Side-chain substitutions in a minibinder against a hemerythrin-like protein

The target is a hemerythrin-like domain-containing protein from Chromatiaceae.

Target sequence: MQRDPNLVRLSHDHQSALVLAKRARELAAAEDPERRALWAEIQARFADELEPHFQLEERGLLPALRVAGHQALVEQTLAEHTELRGLIVSDAPDAPARFGDALQAHIRFEERTLFETAQQVLEPAVLNELGMLHEAAARPACPTTARKGSAPGAPR

Starting binder sequence: DERIRELRRVEEYLRRIVRRHGPSAKLYSKIVELGDRVVIMLFFAVNGLAGANFVLVVEKGDERFLRKALEFMEEFEREIRRILR

Computed backbone of the complex, before any changes:
């Protein structure tokens, strides 16, 4: 099954995220201070790439799936995002390995279950709106213009 | 100084969430220095689910804003620790 064009950008993010997961798992073999430096690079990559990806899903795809009646998938996705956020900021010695394993499993869940379900159950007009949201987020010079009304949500 | 006003709005929002959810909340925070940037991550979760998520990347050369951002982090963490103990 081909990935729906309106989800391709989210799926593309997963390619670099899998590399990050692999690097995090391999970190267990490194020793300090090299391990700390490599973990900091992974943490920074999380902030630059993965957190925006999670927030994009949380603002568009997950609300659409909730409206479509797929609450359990939404709750699983949110719970896995929370777990990954906790691991990326953890000082525990095994946090990098656990982060890598959890991230890999999360990406598999999104590709095999979340995105597959979304393609099958979301109406074409809804998928098109998501695609427009995803393309707008990909532009570095996203508009900062004030708009009538505001969408409450997590601050940035 | 619009960024400083935005930071205060974020602070007020997070304080409201903490008051509303109190002991069931957990704060995940980290400050990472990498090259010429400082990355601030603040994730606030209620009962294992995400409640508020904030990531800020500040250039080290932006000294005034960096100082304010770090003061925000210190003050907020101290207050949250007091509430959640």
């Amino acid at each position: 099954m081909q990935r729906d064009p309106n989800l391709v950008r989210l799926s593309h993010d997963h390619q670099s995220a899998l590399v990050l997961a692999k690097r995090a798992r391999e970190l267990a073999a490194a020793e300090d201070p090299e391990r700390r430096a490599l973990w900091a690079e992974i943490q920074a990559r999380f902030a630059d790439e993965l957190e925006p990806h999670f927030q994009l899903e949380e603002r568009g795809l997950l609300p659409a799936l909730r409206v479509a009646g797929h609450q359990a998938l939404v709750e699983q996705t949110l719970a896995e995002h929370t777990e990954l956020r906790g691991l990326i900021v953890s000082d525990a010695p095994d946090a990098p390995a656990r982060f890598g394993d959890a991230l890999q499993a999360h990406i598999r869940f999104e590709e095999r279950t979340l995105f597959e379900t979304a393609q099958q159950v979301l109406e074409p007009a809804v998928l098109n709106e998501l695609g427009m949201l995803h393309e707008a987020a990909a532009r570095p010079a996203c508009p900062t213009t004030a708009r009538k009304g505001s969408a409450p949500g997590a601050p940035r | 100084d619009e960024r400083i006003r935005e930071l205060r709005r974020v602070e007020e929002y997070l304080r409201r969430i903490v008051r509303r959810h109190g002991p069931s909340a957990k704060l995940y925070s980290k400050i990472v220095e990498l090259g010429d940037r400082v990355v601030i991550m603040l994730f606030f979760a209620v009962n294992g689910l995400a409640g508020a998520n904030f990531v800020l990347v500040v250039e080290k050369g932006d000294e005034r804003f960096l100082r304010k951002a770090l003061e925000f982090m210190e003050e907020f963490e101290r207050e949250i620790r007091r509430i959640l103990r």

All structures and binding outcomes described here come from computation, and none has been measured.

1. K30R changes the binder's Lys30, which sits on the first strand, rests against target Val89 and forms a salt bridge with target Asp91. In the presence of K30R, predicted binding appears diminished, so the starting design remains the current lead. Arg30 keeps both interactions, and the contacts do not explain the drop.

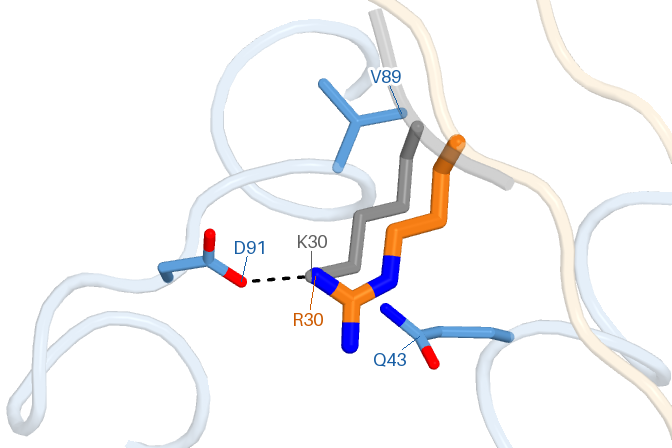
K30R near target Gln43, Val89 and Asp91, with the old side chain in gray, the new one in orange and target residues in blue. These views use one predicted model apiece and draw its polar contacts as dashes; the text follows the consensus of the predictions, so the two can differ.

2. A52V enlarges the binder's Ala52, a third-strand residue with no lasting contact with the target. With A52V, computed binding comes out weaker than for the current lead, and alanine stays. Val52 finds no steady partner either, but the binder shifts and its Tyr13 leaves target Pro155. The branched side chain may act indirectly, by changing how the binder sits.

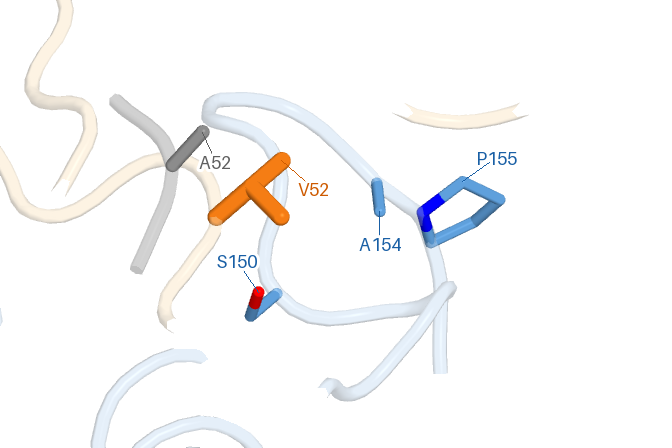
A52V with target Ser150, Ala154 and Pro155.

3. Y28V/L49N alters the binder's Tyr28, which lies on the first strand against target Gly86 and Val89, and its Leu49, which grazes target Thr82 from the third. With both in place, the binder is predicted to underperform the current lead by a wide margin, and neither is kept. Val28 reaches only Val89, Asn49 brushes target Glu75 and Leu78, and the binder moves, taking its Tyr13 off target Ala154. Losing the broad aromatic ring is a plausible cause, though L49N may contribute.

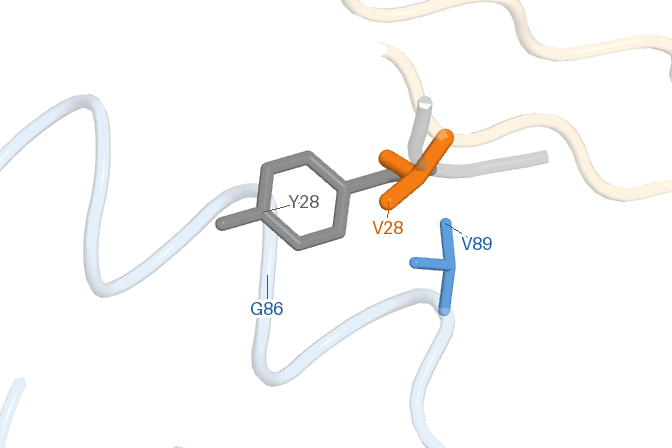
Y28V with target Gly86 and Val89.

4. K30Y/L34M replaces two first-strand binder residues: Lys30, the partner of target Val89 and Asp91, and Leu34, which leans on target Glu41. The pair, when placed in the current lead, shifts modelled binding very unfavorably and is dropped. The variant has no reliable placement on the target. Tyrosine cannot form the lysine's salt bridge, which may matter, but this step does not separate the two substitutions.

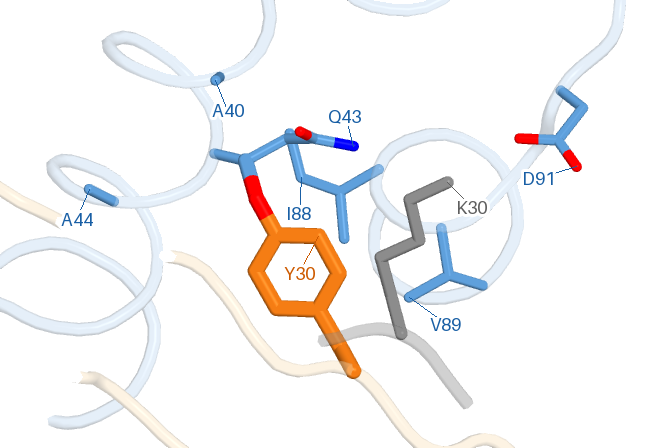
K30Y with target residues including Gln43, Val89 and Asp91.

5. R37H changes the binder's Arg37, which forms a salt bridge from the second strand to target Asp48. The R37H variant is expected to bind much more weakly than the current lead, so arginine stays. No dependable bound arrangement emerges. Histidine is shorter and mostly uncharged at neutral pH, so it probably cannot maintain an ion pair on which this design relies.

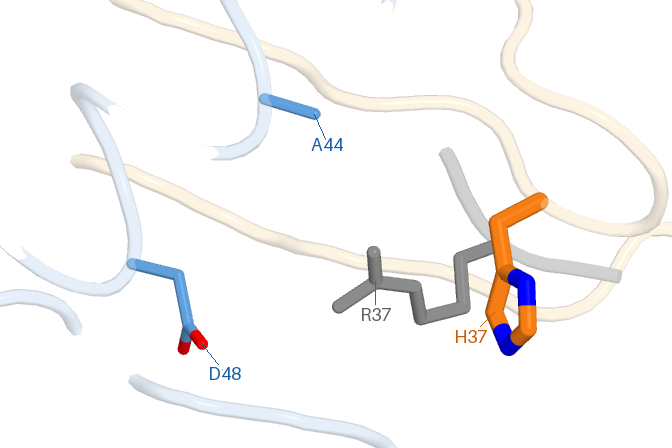
R37H with target Ala44 and Asp48.

6. M41I/F43Y acts on the binder's second strand, where Met41 contacts target Ala47 and Val89, and Phe43 nestles among target Phe46, Glu51, Arg85 and Val89. In the presence of this pair, predicted binding appears greatly diminished, and the lead is unchanged. The binder's position becomes uncertain. Isoleucine branches near the backbone where methionine is flexible, and tyrosine adds a hydroxyl that is costly to bury, so either could disturb a close nonpolar fit.

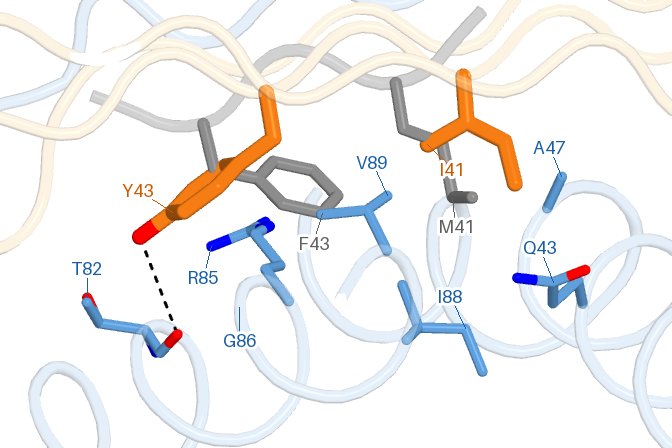
M41I and F43Y with target residues including Ala47, Arg85 and Val89.

7. L34R/A50P replaces the binder's Leu34, which rests on target Glu41, and its third-strand Ala50, which only skims target Thr82 and Arg85. With L34R/A50P, computed binding comes out stronger than for the current lead, and the variant takes its place. Arg34 meets target Ala44 and forms a salt bridge with Asp48, despite the like charge of target Arg45 nearby, while Pro50 settles against target Glu58 and Leu78. Elsewhere, binder Lys30 and Met41 gain target Gln43 and binder Val32 gains Ala44, while Met41 loses target Val89 and binder Tyr13 leaves target Ala154 and Pro155. The ion pair, the proline's packing or both may account for the gain.

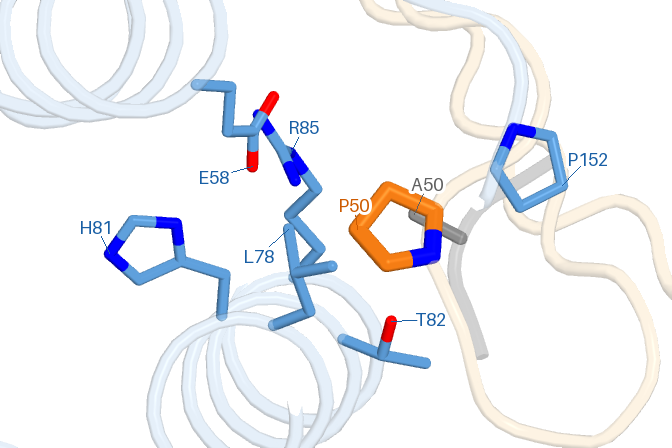
A50P with target residues including Glu58, Leu78, Thr82 and Arg85.

8. K30Y/F43V changes the binder's Lys30, now touching target Gln43, Val89 and Asp91, and its Phe43, still among target Phe46, Glu51, Arg85 and Val89. With both in place, the binder is predicted to fall far short of the current lead, and they are discarded. No trustworthy complex is obtained. Valine would fill much less space than the phenyl ring, and tyrosine removes the charge facing Asp91, so both are plausible causes.

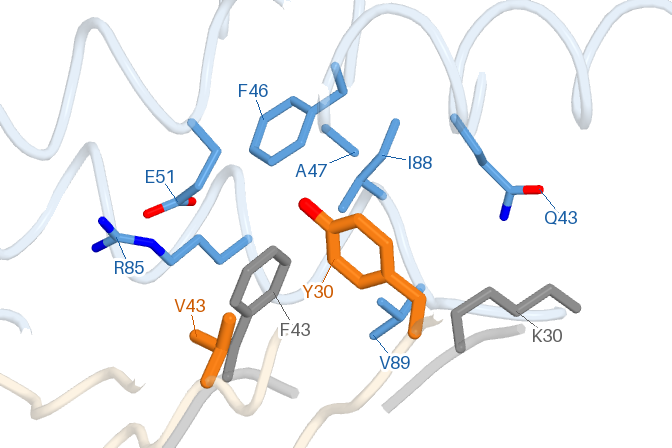
K30Y and F43V with target residues including Gln43, Phe46, Arg85 and Val89.

9. K30L/V55M puts leucine in place of the same binder lysine and lengthens Val55, a third-strand binder residue lying against target Ala47 and Glu51. Placed in the current lead, the pair shifts predicted binding sharply for the worse and is not retained. The docking is too uncertain to give contacts. The salt bridge to target Asp91 is again impossible, and methionine may also be too long for the space that valine occupies.

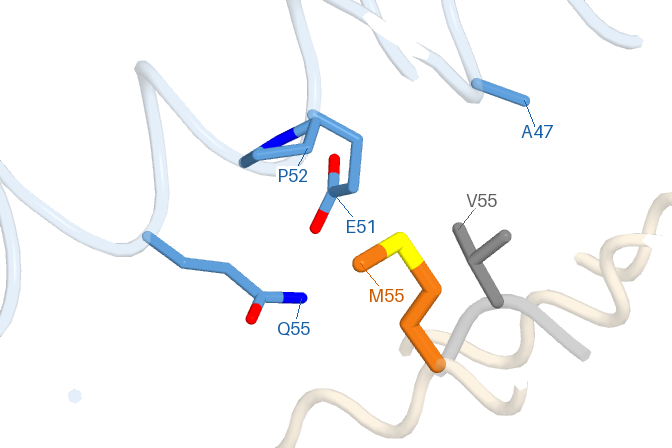
V55M with target Ala47, Glu51, Pro52 and Gln55.

10. V39L/N53E alters the binder's second-strand Val39, in light contact with target Ala44 and Ala47, and its third-strand Asn53. The asparagine has a backbone hydrogen bond to target Gln55 and lies against target Arg85, to which it also hydrogen-bonds. This variant is expected to show far weaker binding than the current lead and is set aside. It has no well-defined position on the target. Glu53 might be repelled by target Glu51 and Glu58, or the larger Leu39 might crowd the target helix.

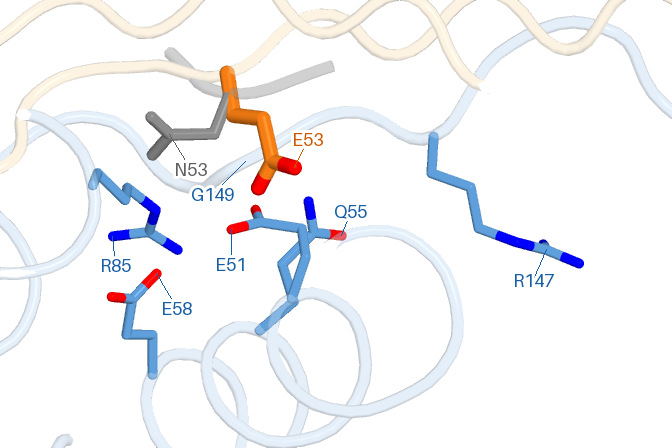
N53E, laid onto the earlier design's pose, with target residues including Glu51, Gln55, Glu58 and Arg85.

11. G51L/V55F adds bulk to the binder's third strand at Gly51, which skims the target stretch from Gly149 to Pro152, and at Val55, which contacts target Ala47 and Glu51. In the presence of both, modelled binding appears severely diminished, and the lead stands. The complex cannot be modelled with confidence. Phenylalanine may not fit against the helix, and leucine may disfavor a backbone shape that glycine allows.

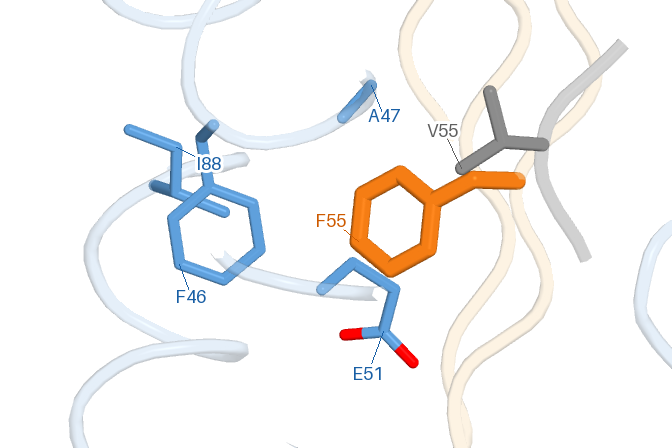
V55F with target Phe46, Ala47, Glu51 and Ile88.

12. F44L/V57T changes the binder's Phe44, a second-strand residue without a steady target partner, and its third-strand Val57, which grazes target Thr144. With F44L/V57T, predicted binding comes out much stronger than for the current lead, and both are carried forward. Leu44 also lacks a steady partner, and Thr57 lightly touches target Asp48 and Pro143. Binder Met41 regains target Val89, while binder Lys30 and Val32 lose target Gln43 and Ala44, respectively. A hydroxyl may suit the surroundings of Asp48, and Leu44 may adjust the binder's own packing, but the contacts hardly explain so large a gain.

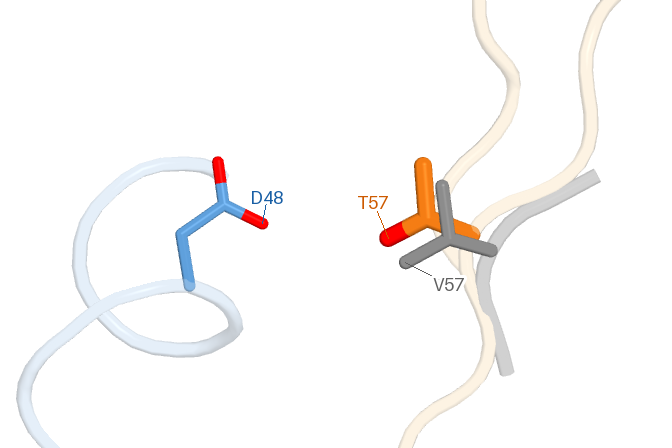
V57T with target Asp48.

13. P50L/N53I replaces the binder's Pro50, which rests on target Glu58 and Leu78, and its Asn53, which contacts target Arg85 and has a backbone hydrogen bond to Gln55. With these in place, the binder is computed to underperform the current lead badly, and neither is adopted. Leu50 has no stable contact, while Ile53 lies against target Glu51 and Gly149, pairing backbone to backbone with the latter. Binder Lys30 regains target Gln43, but binder Gly48 loses its backbone hydrogen bond to target Thr82. The new contacts seem a poor exchange for this segment's hold on the target helices.

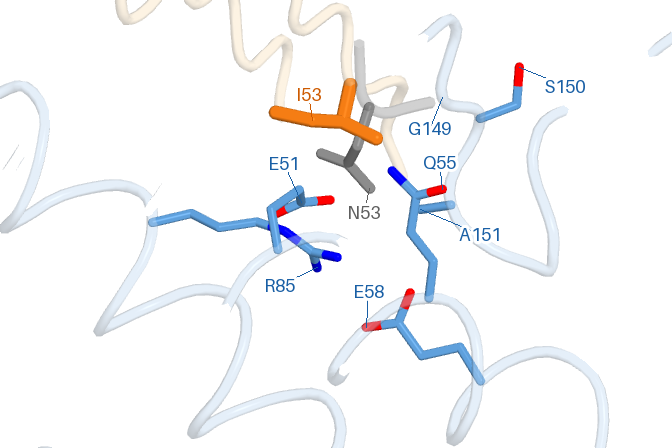
N53I with target residues including Glu51, Gln55, Arg85 and Gly149.

14. V32F enlarges the binder's Val32, which meets target Ala40 and Gln43 from the first strand. V32F, when placed in the current lead, shifts predicted binding unfavorably, so valine stays. Phe32 contacts target Gln43 and Ala44, the binder moves, and its Arg34 loses the salt bridge to target Asp48. The ring is probably too bulky to sit where valine does, and the lost bridge may be only a side effect.

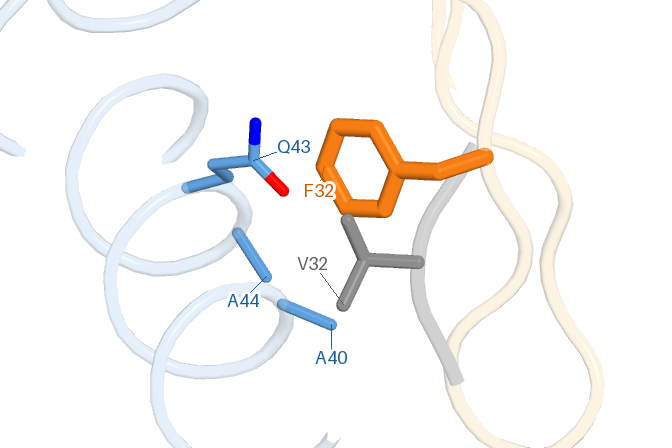
V32F with target Ala40, Gln43 and Ala44.

15. F54R changes the binder's Phe54, a third-strand residue in marginal contact with target Gln55. The F54R variant is expected to bind more strongly than the current lead, and it becomes the new lead. Arg54 only brushes target Gln55, Ser150 and Ala151. The binder shifts and its Arg34 again parts from target Asp48, so that bridge seems dispensable. The contacts give no clear reason for the gain, though arginine may suit a partly exposed site better than a nonpolar ring.

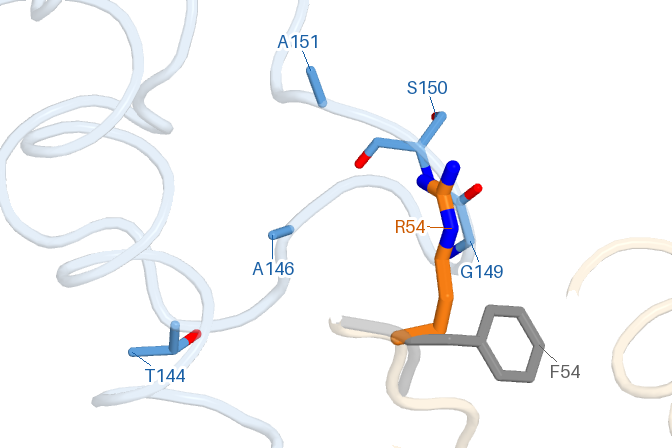
F54R with target residues including Gly149, Ser150 and Ala151.

16. N53T puts another small polar residue at the binder's Asn53, which lies against target Arg85 and has its backbone hydrogen bond to target Gln55. In the presence of N53T, predicted binding appears essentially unaffected, and the lead keeps asparagine. Thr53 preserves both contacts and adds hydrogen bonds to target Glu51 and Gln55. These may bring little because they replace bonds to water.

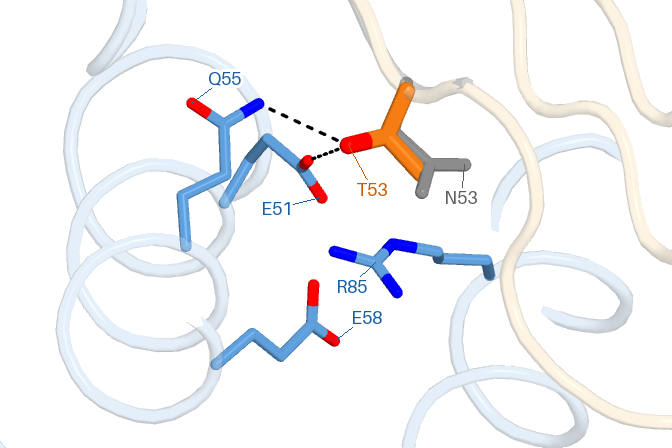
N53T with target Glu51, Gln55, Glu58 and Arg85.

17. K30R/L56Y alters the binder's Lys30, paired with target Val89 and Asp91, and its third-strand Leu56, which grazes target Lys148. With K30R/L56Y, computed binding comes out about equal to that of the current lead, which is retained. Arg30 keeps both partners, Tyr56 has no lasting contact, and binder Thr57 loses a hydrogen bond that it makes to target Asp48 in the lead. K30R alone is unfavorable in step 1, so either its cost depends on the background or L56Y offsets it.

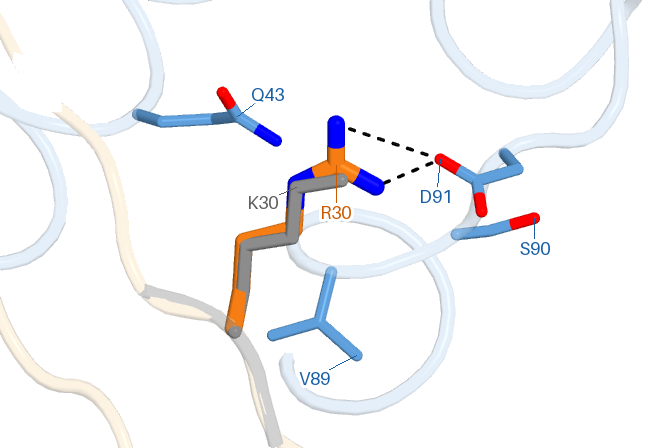
K30R with target Gln43, Val89, Ser90 and Asp91.

18. R34A/V55A trims the binder's Arg34, now resting on target Glu41 and Ala44, and its Val55, on target Ala47 and Glu51. With both in place, the binder is predicted to roughly match the current lead, which stays as it is. Ala34 touches target Ala40, Ala55 keeps both of valine's partners, and binder Arg37 gains a salt bridge to Glu41. Neither larger side chain seems essential, though the new bridge could mask a loss.

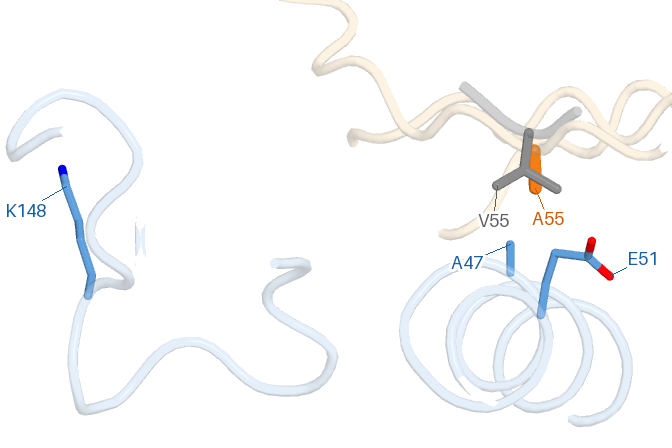
V55A with target Ala47, Glu51 and Lys148.

The best design overall is the lead from step 15. It carries L34R/F44L/A50P/F54R/V57T and is predicted to bind far better than the starting design, with a confidently modelled interface.

Final binder sequence: DERIRELRRVEEYLRRIVRRHGPSAKLYSKIVERGDRVVIMLFLAVNGLPGANRVLTVEKGDERFLRKALEFMEEFEREIRRILR

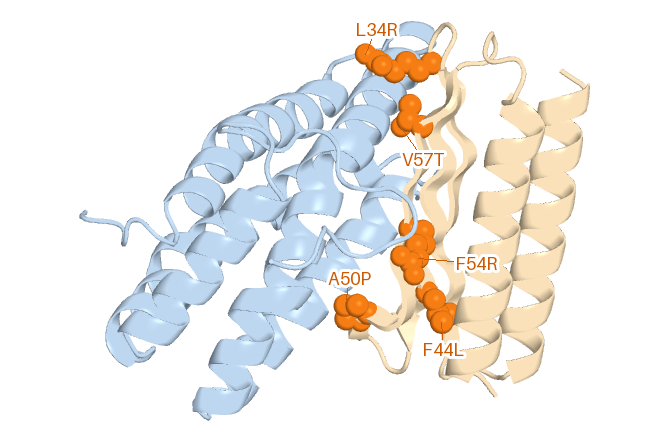
The whole final complex, with the target in pale blue, the binder in pale orange and the side chains that differ from the start as orange spheres.

Against this target, the predictions favor a sheet that lays closely fitted nonpolar side chains on the target helices. At its center, binder Met41 and Phe43 cover the patch around target Phe46, Ala47 and Val89, with binder Tyr28 alongside over target Gly86. Compact side chains appear to suit binder positions 32, 39 and 55, which face target Ala40, Ala44 and Ala47. At one edge, binder Leu49 and Pro50 rest on target Leu78, and binder Gly48 has a backbone hydrogen bond to target Thr82.

Around this center, the predictions favor a positive charge at binder position 30 for target Asp91, and a small, neutral polar residue at 53 beside target Gln55 and Arg85. Arginine is preferred to phenylalanine at 54, and to histidine at 37 in the starting design, although neither arginine is a main contact in the final complex. Binder Thr57, which hydrogen-bonds to target Asp48, is favored together with Leu44, while position 34 seems permissive.

The predictions argue against extra bulk at binder positions 32 and 55, loss of charge at 30 or 37, an acidic or nonpolar residue at 53, and disturbing Tyr28, Met41, Phe43 or Pro50. Of these cautions, only those at 32 and 37 rest on single substitutions, and the others are inferred from pairs.